Biochemist: A tryptophan sits in a loop at this site on our target, a DinB superfamily protein, facing a 74-residue minibinder.

The target sequence is: MAQGQVGFNGMFVSPDDDPRSDTGWVSERDNLVGYLRDYRLTLELKCAGLDAAQLATRSVAPSAMSLLGLVRHLAGVEQYWFRIYFDGQDVPRLFRAEGRTEWDVEPDQAMVDEAWRAWRAEVAFAEEFVTASDLELVGKGGENLRSILIHMIEEYARHMGHADLLRESVDGRVGQ

The starting binder is: GPSIELDIEKYYGYNPAEITLDDVKEEYPEFDDLDDAKEAIEDYLKDLEDETKAFSFSVKFKDDNTLTILISFF

Folding the sequences together gives this model.
């Protein structure tokens, strides 16, 4: 987009370009999976078309958040709940080297590429895990898969609200 | 050795919170060195993270008398 704000009746992309679904969710499982899938897609949409410097910009003062930080954060959240909490793997937390966290970003294309690789890997693991598991499966801390899927939807919904503000502040684009 | 416990919900947010050595000493008067306070806070947060694993944290020096703390819940 050369410049200016673009909206499509409140949506970030035109209906013809929107990969998100608006139909077909009958069962509880389909609803949980469908909402989460659409929010995962929303993260990709909100970050699309920006260079590494834009993605790394903390554009809503005084927040430490950036769009790149959100990708890294949500990768860590996916990893924690599915790979670590439910599947019990003993693996290092993403983006936690030497006192740094997911929010410690640089305008570096290698960091951007690493973030998307990690996020996509954890989403793929999560989707496979959820497909193979009962919604009643209870994790080690007492929460079942149903409740954590609801929590994941909540996690993404709050952070996509943050992404809305971050994106608008970076280049003026708006929409859900 | 002496320990520090934090109410991590007080540090929830995306703007890093500031804590001075004097702030620490008000509740934990045995601490008189910011380096020691930082280590004790980090030790507590690390143990809590390992037990629950549902958040991330950073504790950094802002200057000689002030730490910043940022906690993000998963």
């Amino acid at each position: 987009m050369a410049q200016g704000q673009v909206g499509f009746n409140g949506m970030f992309v035109s209906p013809d370009d929107d990969p998100r679904s608006d139909t077909g969710w009958v069962s509880e499982r389909d609803n949980l999976v469908g909402y989460l899938r659409d929010y995962r897609l929303t993260l990709e949409l909100k970050c699309a078309g920006l260079d590494a410097a834009q993605l790394a910009t903390r554009s809503v003062a005084p927040s430490a958040m950036s769009l790149l930080g959100l990708v890294r954060h949500l990768a860590g959240v996916e990893q924690y709940w599915f790979r670590i909490y439910f599947d019990g793997q003993d693996v290092p937390r993403l983006f936690r080297a030497e006192g740094r966290t997911e929010w410690d970003v640089e305008p570096d294309q290698a960091m951007v590429d690493e973030a998307w690789r990690a996020w996509r890997a954890e989403v793929a693991f999560a989707e496979e895990f959820v497909t193979a598991s009962d919604l009643e499966l209870v994790g080690k801390g007492g929460e079942n898969l149903r409740s954590i899927l609801i929590h994941m939807i909540e996690e993404y919904a709050r952070h996509m609200g943050h992404a809305d503000l971050l994106r608008e502040s970076v280049d003026g684009r708006v929409g859900q | 050795g002496p320990s520090i416990e934090l109410d991590i919900e007080k540090y929830y947010g995306y703007n890093p919170a500031e804590i001075t050595l004097d702030d620490v000493k008000e509740e934990y008067p045995e601490f008189d060195d910011l380096d020691d306070a930082k280590e004790a806070i980090e030790d507590y947060l690390k143990d809590l993270e390992d037990e629950t694993k549902a958040f991330s944290f950073s504790v950094k020096f802002k200057d000689d008398n002030t730490l910043t703390i940022l906690i993000s819940f998963f």

Structural biologist: That is the target's Trp103. Every structure and outcome I describe is a computed prediction, with no experimental check behind it.

Biochemist: The first mutant changes the binder's phenylalanine 57 to tyrosine, in strand 2, where it grazes target Arg96 and Thr101. Tell me plainly whether that helps or harms binding.

Structural biologist: Neither, really, by prediction. Tyrosine makes the same glancing contacts, so its hydroxyl seems to add little. The starting design remains the incumbent, our best so far.

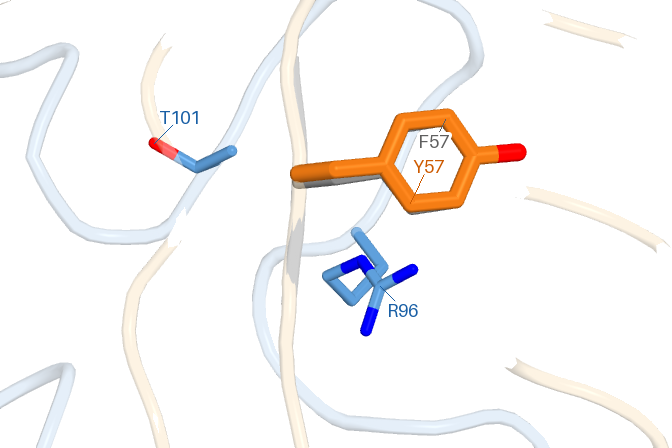
Phenylalanine 57 to tyrosine, with the old side chain gray, the new one orange, and target Arg96 and Thr101 blue. Each close-up shows one of several predicted models, with close polar atoms joined by dashes; only those that persist from model to model count as bonds in the text.

Biochemist: Phe55 in strand 2 makes a backbone hydrogen bond with target Arg93, and Phe73 in strand 3 brushes target His73 and Glu155. What happens to affinity on changing phenylalanines 55 and 73 to leucine?

Structural biologist: Predicted affinity falls sharply, and the binder has no reliable placement. The rings may support its own strands, but I cannot separate the substitutions.

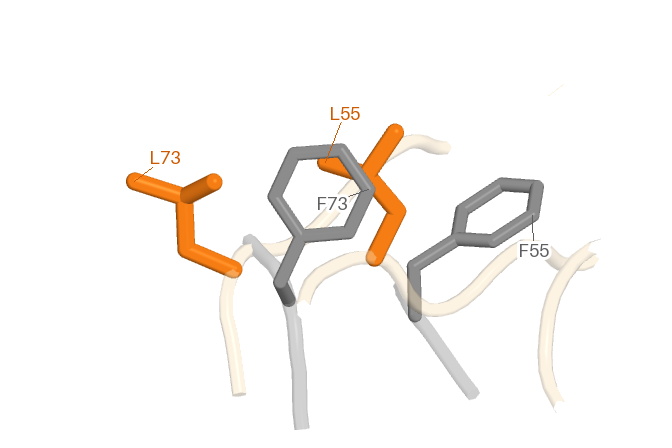
Phenylalanines 55 and 73 to leucine, with no target residue near enough to draw.

Biochemist: Is the interaction likely to be reinforced by asparagine 15 to valine? That loop residue rests against target Pro62.

Structural biologist: Yes, it is predicted to be reinforced. Valine also rests on Pro62, and a nonpolar side chain probably suits that ring better. Binder Tyr14 gains a backbone hydrogen bond with target Ser63, while binder Glu49 stops packing against target Arg93. This mutant becomes the incumbent.

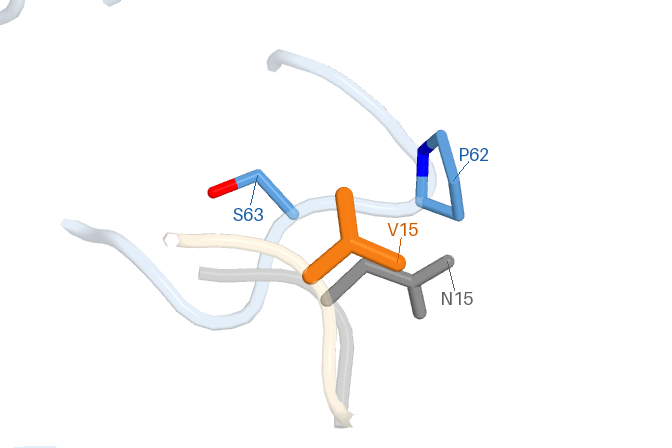
Asparagine 15 to valine, beside target Pro62 and Ser63.

Biochemist: Next door, binder Pro16 lies against target Ala64. Might proline 16 to tryptophan make a weaker binder?

Structural biologist: Yes, a far weaker one in the predictions, with no convincing bound arrangement. Proline may hold this loop in shape, or tryptophan may simply be too bulky.

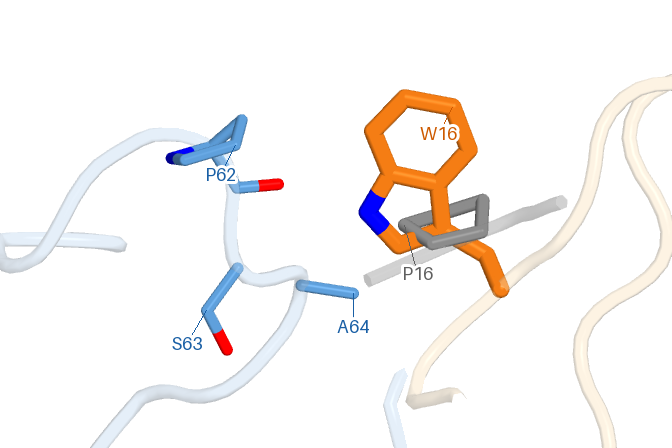
Proline 16 to tryptophan, overlaid on the earlier design's pose, with target Pro62, Ser63 and Ala64.

Biochemist: Leu70, in the binder's strand 3, leans on target Trp103. Does leucine 70 to glutamine strengthen the hold?

Structural biologist: No, computed binding gets weaker. Glutamine only skims target Trp103 and Ala64, although binder Tyr14 gains a hydrogen bond to target Arg158. The broad indole ring probably prefers a hydrophobic neighbor, so leucine stays.

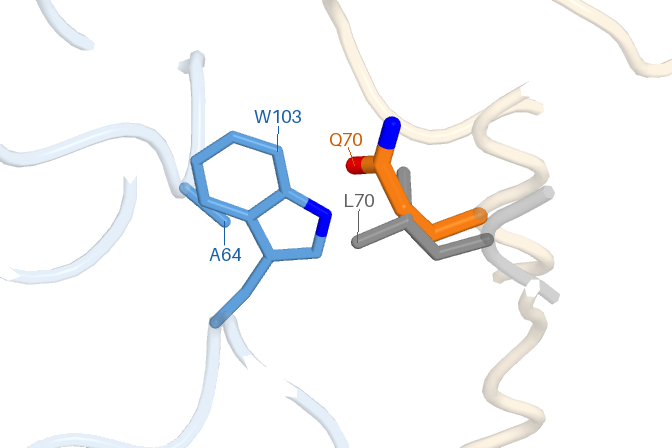
Leucine 70 to glutamine, near target Ala64 and Trp103.

Biochemist: Now take threonine 52 to aspartate with phenylalanine 74 to tyrosine. Loop residue Thr52 has a backbone hydrogen bond with target Tyr80. Terminal Phe74 nestles against target His73, Gly76, Val77 and Tyr80, with backbone hydrogen bonds to Trp81 and His151. Is binding diminished?

Structural biologist: No, predicted binding is enhanced, and both substitutions enter the incumbent. Asp52 keeps its backbone bond and adds a salt bridge to target Lys140. Tyr74 reaches target Arg93, giving up the Gly76 contact and the Trp81 bond. Packing also picks up elsewhere, including binder Glu49 against that arginine. Either the charge pair or the ring's new contact could explain the gain.

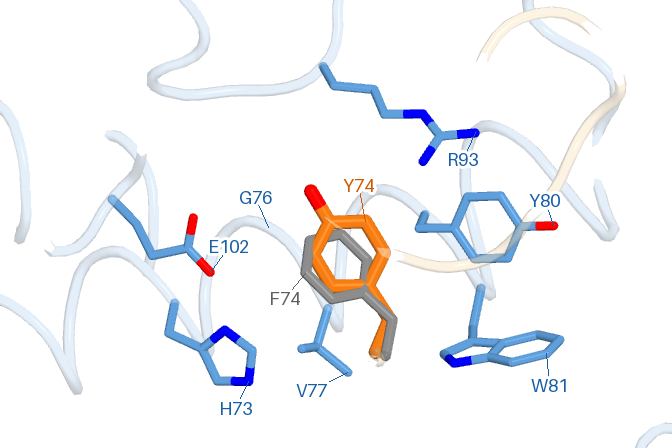
Phenylalanine 74 to tyrosine, among target His73, Val77, Tyr80, Trp81 and Arg93.

Biochemist: Binder Ser56, in strand 2, touches target Arg96 and hydrogen bonds to target Glu102. Does serine 56 to leucine help or harm?

Structural biologist: It harms predicted binding greatly. Leucine lies against target Arg93 and Arg96 but cannot hydrogen bond to Glu102, which pairs with binder Ser72 instead. Binder Glu49 and Ala54 also lose contacts. I infer that this spot needs a small hydrogen bond donor.

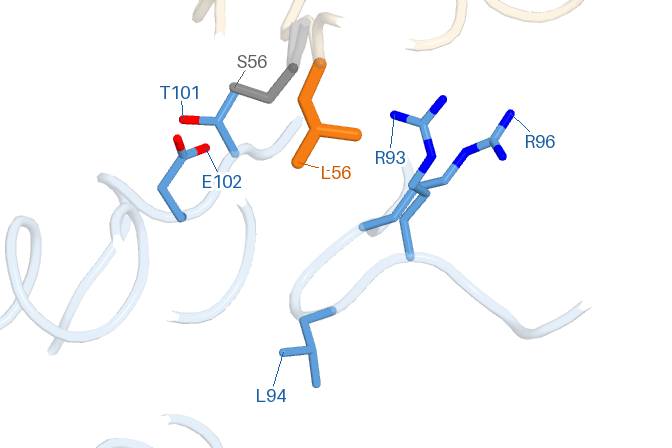
Serine 56 to leucine, with target Arg93, Arg96 and Glu102.

Biochemist: Loop residue Ala54 sits against target Tyr80 and Trp81, while Phe57 now has packing and a backbone hydrogen bond with target Arg96. What happens to affinity with alanine 54 to serine plus phenylalanine 57 to tyrosine?

Structural biologist: Modelled affinity falls. Tyr57 keeps those contacts, but Ser54 loses target Trp81. Since the tyrosine alone makes little difference in the starting design, I suspect the serine, a polar group facing aromatic rings.

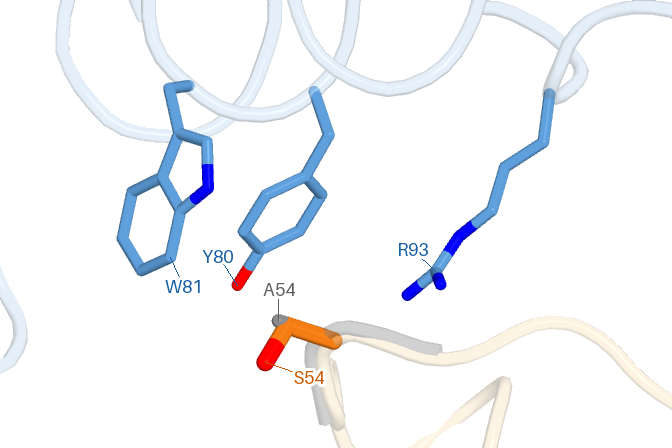
Alanine 54 to serine, beside target Tyr80, Trp81 and Arg93.

Biochemist: Is the interaction likely to be reinforced by serine 56 to aspartate with tyrosine 74 to phenylalanine? The serine bonds to target Glu102, and the tyrosine contacts target His73, Val77, Tyr80 and Arg93.

Structural biologist: No, it is predicted to be badly undermined, and no dependable complex emerges. Phenylalanine is tolerated in the earlier designs, so suspicion falls on aspartate, whose negative charge could repel that glutamate.

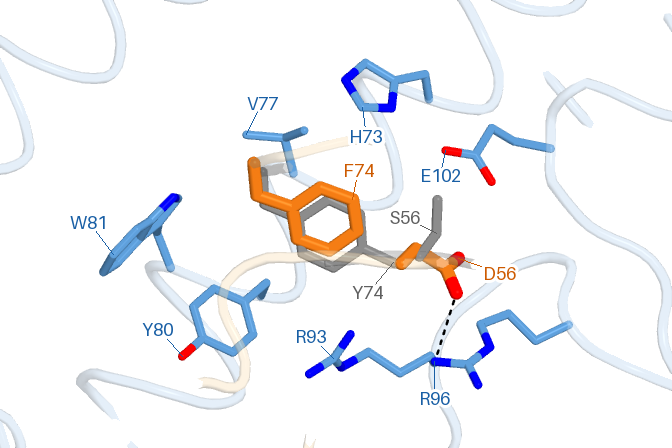
Serine 56 to aspartate and tyrosine 74 to phenylalanine, with target Tyr80, Arg93, Arg96 and Glu102.

Biochemist: Binder Ser72, in strand 3, hydrogen bonds to target Trp103. I wonder whether serine 72 to histidine makes a weaker binder.

Structural biologist: Yes, a much weaker one, as computed. Histidine presses against the tryptophan without the hydrogen bond, and binder Tyr14 loses its packing there. The larger ring probably crowds this corner.

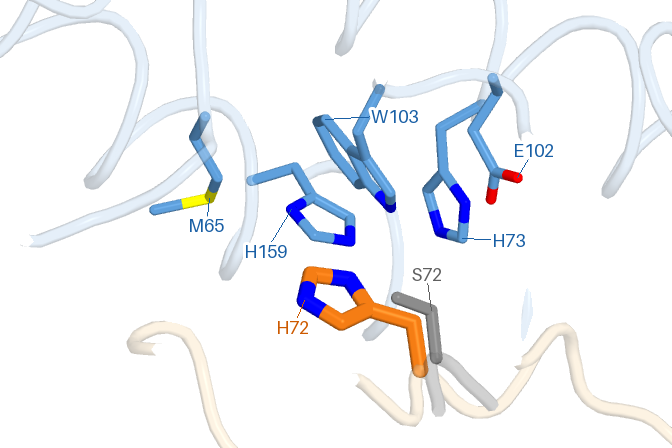
Serine 72 to histidine, among target Met65, His73, Trp103 and His159.

Biochemist: Binder loop residue Tyr14 bonds backbone to backbone with target Ala64 and tucks against target Met65, Trp103, His159 and His162. Tyr74 still lies by target His73 and Tyr80. Does tyrosine 14 to phenylalanine, with tyrosine 74 to tryptophan, strengthen the hold?

Structural biologist: No, predicted binding gets weaker. Phe14 keeps the same partners, while Trp74 loses target His73 and gains a backbone bond with Trp81. The backbone bond with target Arg96 shifts from binder Phe57 to Phe55. The bigger ring may nudge the strand, though the missing hydroxyl at 14 could also matter.

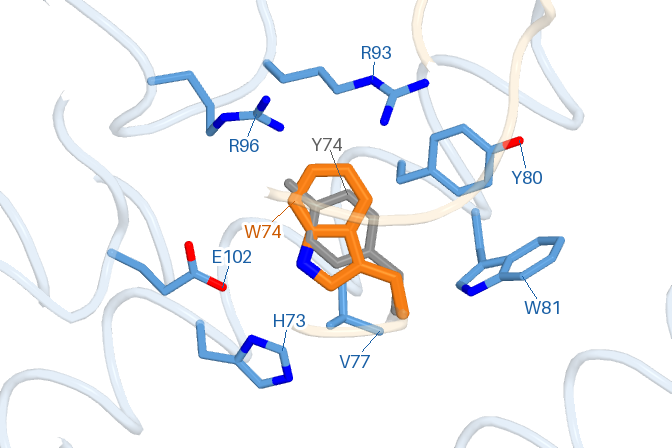
Tyrosine 74 to tryptophan, with target His73, Val77, Tyr80, Trp81 and Arg93.

Biochemist: Val59, in strand 2, has no lasting target contact, whereas Tyr74 spans target His73, Val77, Tyr80 and Arg93. Is binding diminished by valine 59 to tyrosine plus tyrosine 74 to histidine?

Structural biologist: Yes, severely diminished in the predictions, which leave the binder's position uncertain. Histidine may be too small and polar for that patch, or Tyr59 may disturb the binder's fold. There are no contacts to settle it.

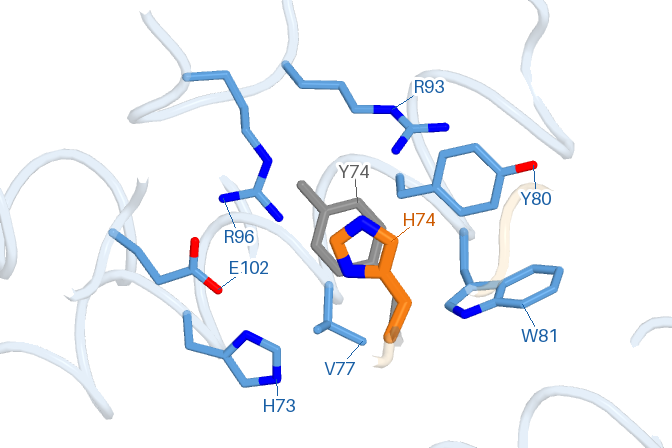
Tyrosine 74 to histidine, with target His73, Val77, Tyr80 and Arg93.

Biochemist: With that same ring on those same four target residues, does tyrosine 74 to methionine alone help or harm?

Structural biologist: It harms modelled binding greatly. Methionine keeps target Val77 and Tyr80 but loses His73 and Arg93, and binder Glu49 and Phe57 lose backbone hydrogen bonds. A flexible chain apparently cannot cover this patch as a flat ring does.

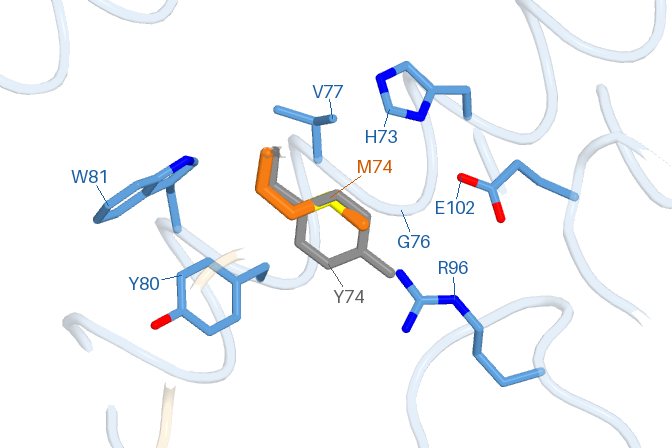
Tyrosine 74 to methionine, among target His73, Gly76, Val77, Tyr80 and Trp81.

Biochemist: What happens to affinity with alanine 54 to proline and phenylalanine 73 to lysine? The alanine meets target Tyr80 and Trp81, and the phenylalanine hardly reaches target His73 and Glu155.

Structural biologist: Predicted affinity rises, making this mutant the incumbent. The contacts stay the same, so they do not explain it. Proline might stiffen the loop, and lysine might feel the glutamate's charge, though no salt bridge appears. Neither can take sole credit.

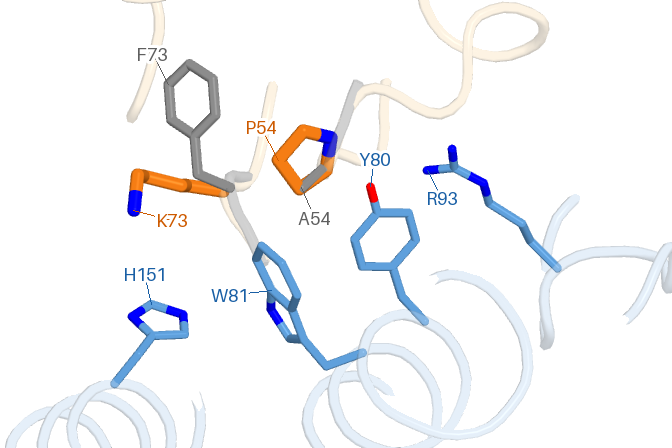
Alanine 54 to proline and phenylalanine 73 to lysine, with target Tyr80, Trp81, Arg93 and His151.

Biochemist: Back to binder Ser72 and its hydrogen bond with target Trp103. Is the interaction likely to be reinforced by serine 72 to threonine?

Structural biologist: No, it is expected to stay about as it is. Threonine keeps the bond and adds packing against target His73 and Trp103. A small side chain with a hydroxyl seems to be what counts. The incumbent keeps serine.

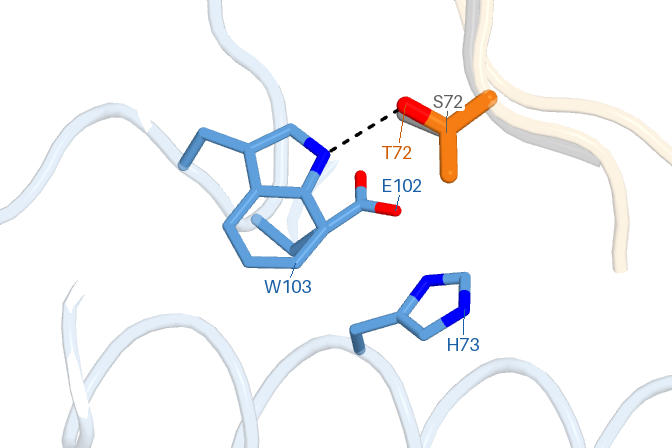
Serine 72 to threonine, beside target His73, Glu102 and Trp103.

Biochemist: Which design comes out best overall?

Structural biologist: The one carrying Val15, Asp52, Pro54, Lys73 and Tyr74. It is predicted to bind far better than the start, with a confidently modelled interface.

Its sequence is: GPSIELDIEKYYGYVPAEITLDDVKEEYPEFDDLDDAKEAIEDYLKDLEDEDKPFSFSVKFKDDNTLTILISKY

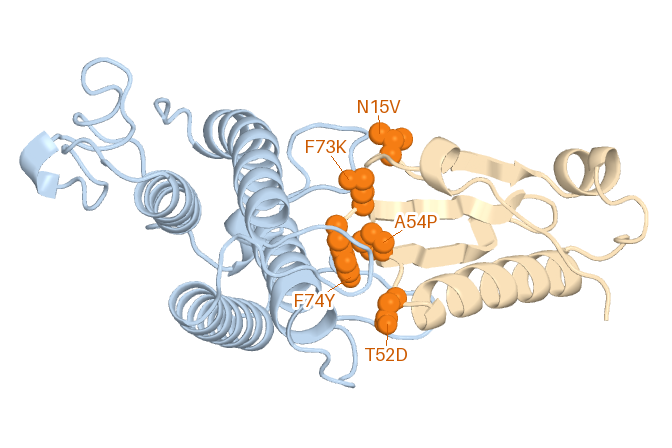
The final complex, with the target pale blue, the binder pale orange, and side chains that differ from the start as orange spheres.

Biochemist: So what does this target want from a binder?

Structural biologist: The predictions favor two aromatic anchors: binder Tyr14 against target Met65, Trp103, His159 and His162, and binder Tyr74 across target His73, Val77, Tyr80 and Arg93. They favor nonpolar side chains at binder positions 15, 54 and 70, facing target Pro62, the Tyr80 and Trp81 pair, and Trp103 respectively. Small hydroxyl residues suit binder positions 56 and 72, bonding to target Glu102 and Trp103.

Around these, binder Glu49 pairs with target Arg93 and Arg96, binder Asp52 with target Lys140, and binder Lys60 with target Asp104, though no mutant isolates those charges. Backbone hydrogen bonds also tie strand 2 to the two arginines.

The predictions argue for keeping binder Pro16 and, less certainly, Phe55. They disfavor bulk at binder positions 56 and 72, glutamine at 70 and methionine at 74. On the weaker evidence of paired substitutions, they also disfavor a polar residue at 54, a negative charge at 56, and histidine or tryptophan at 74.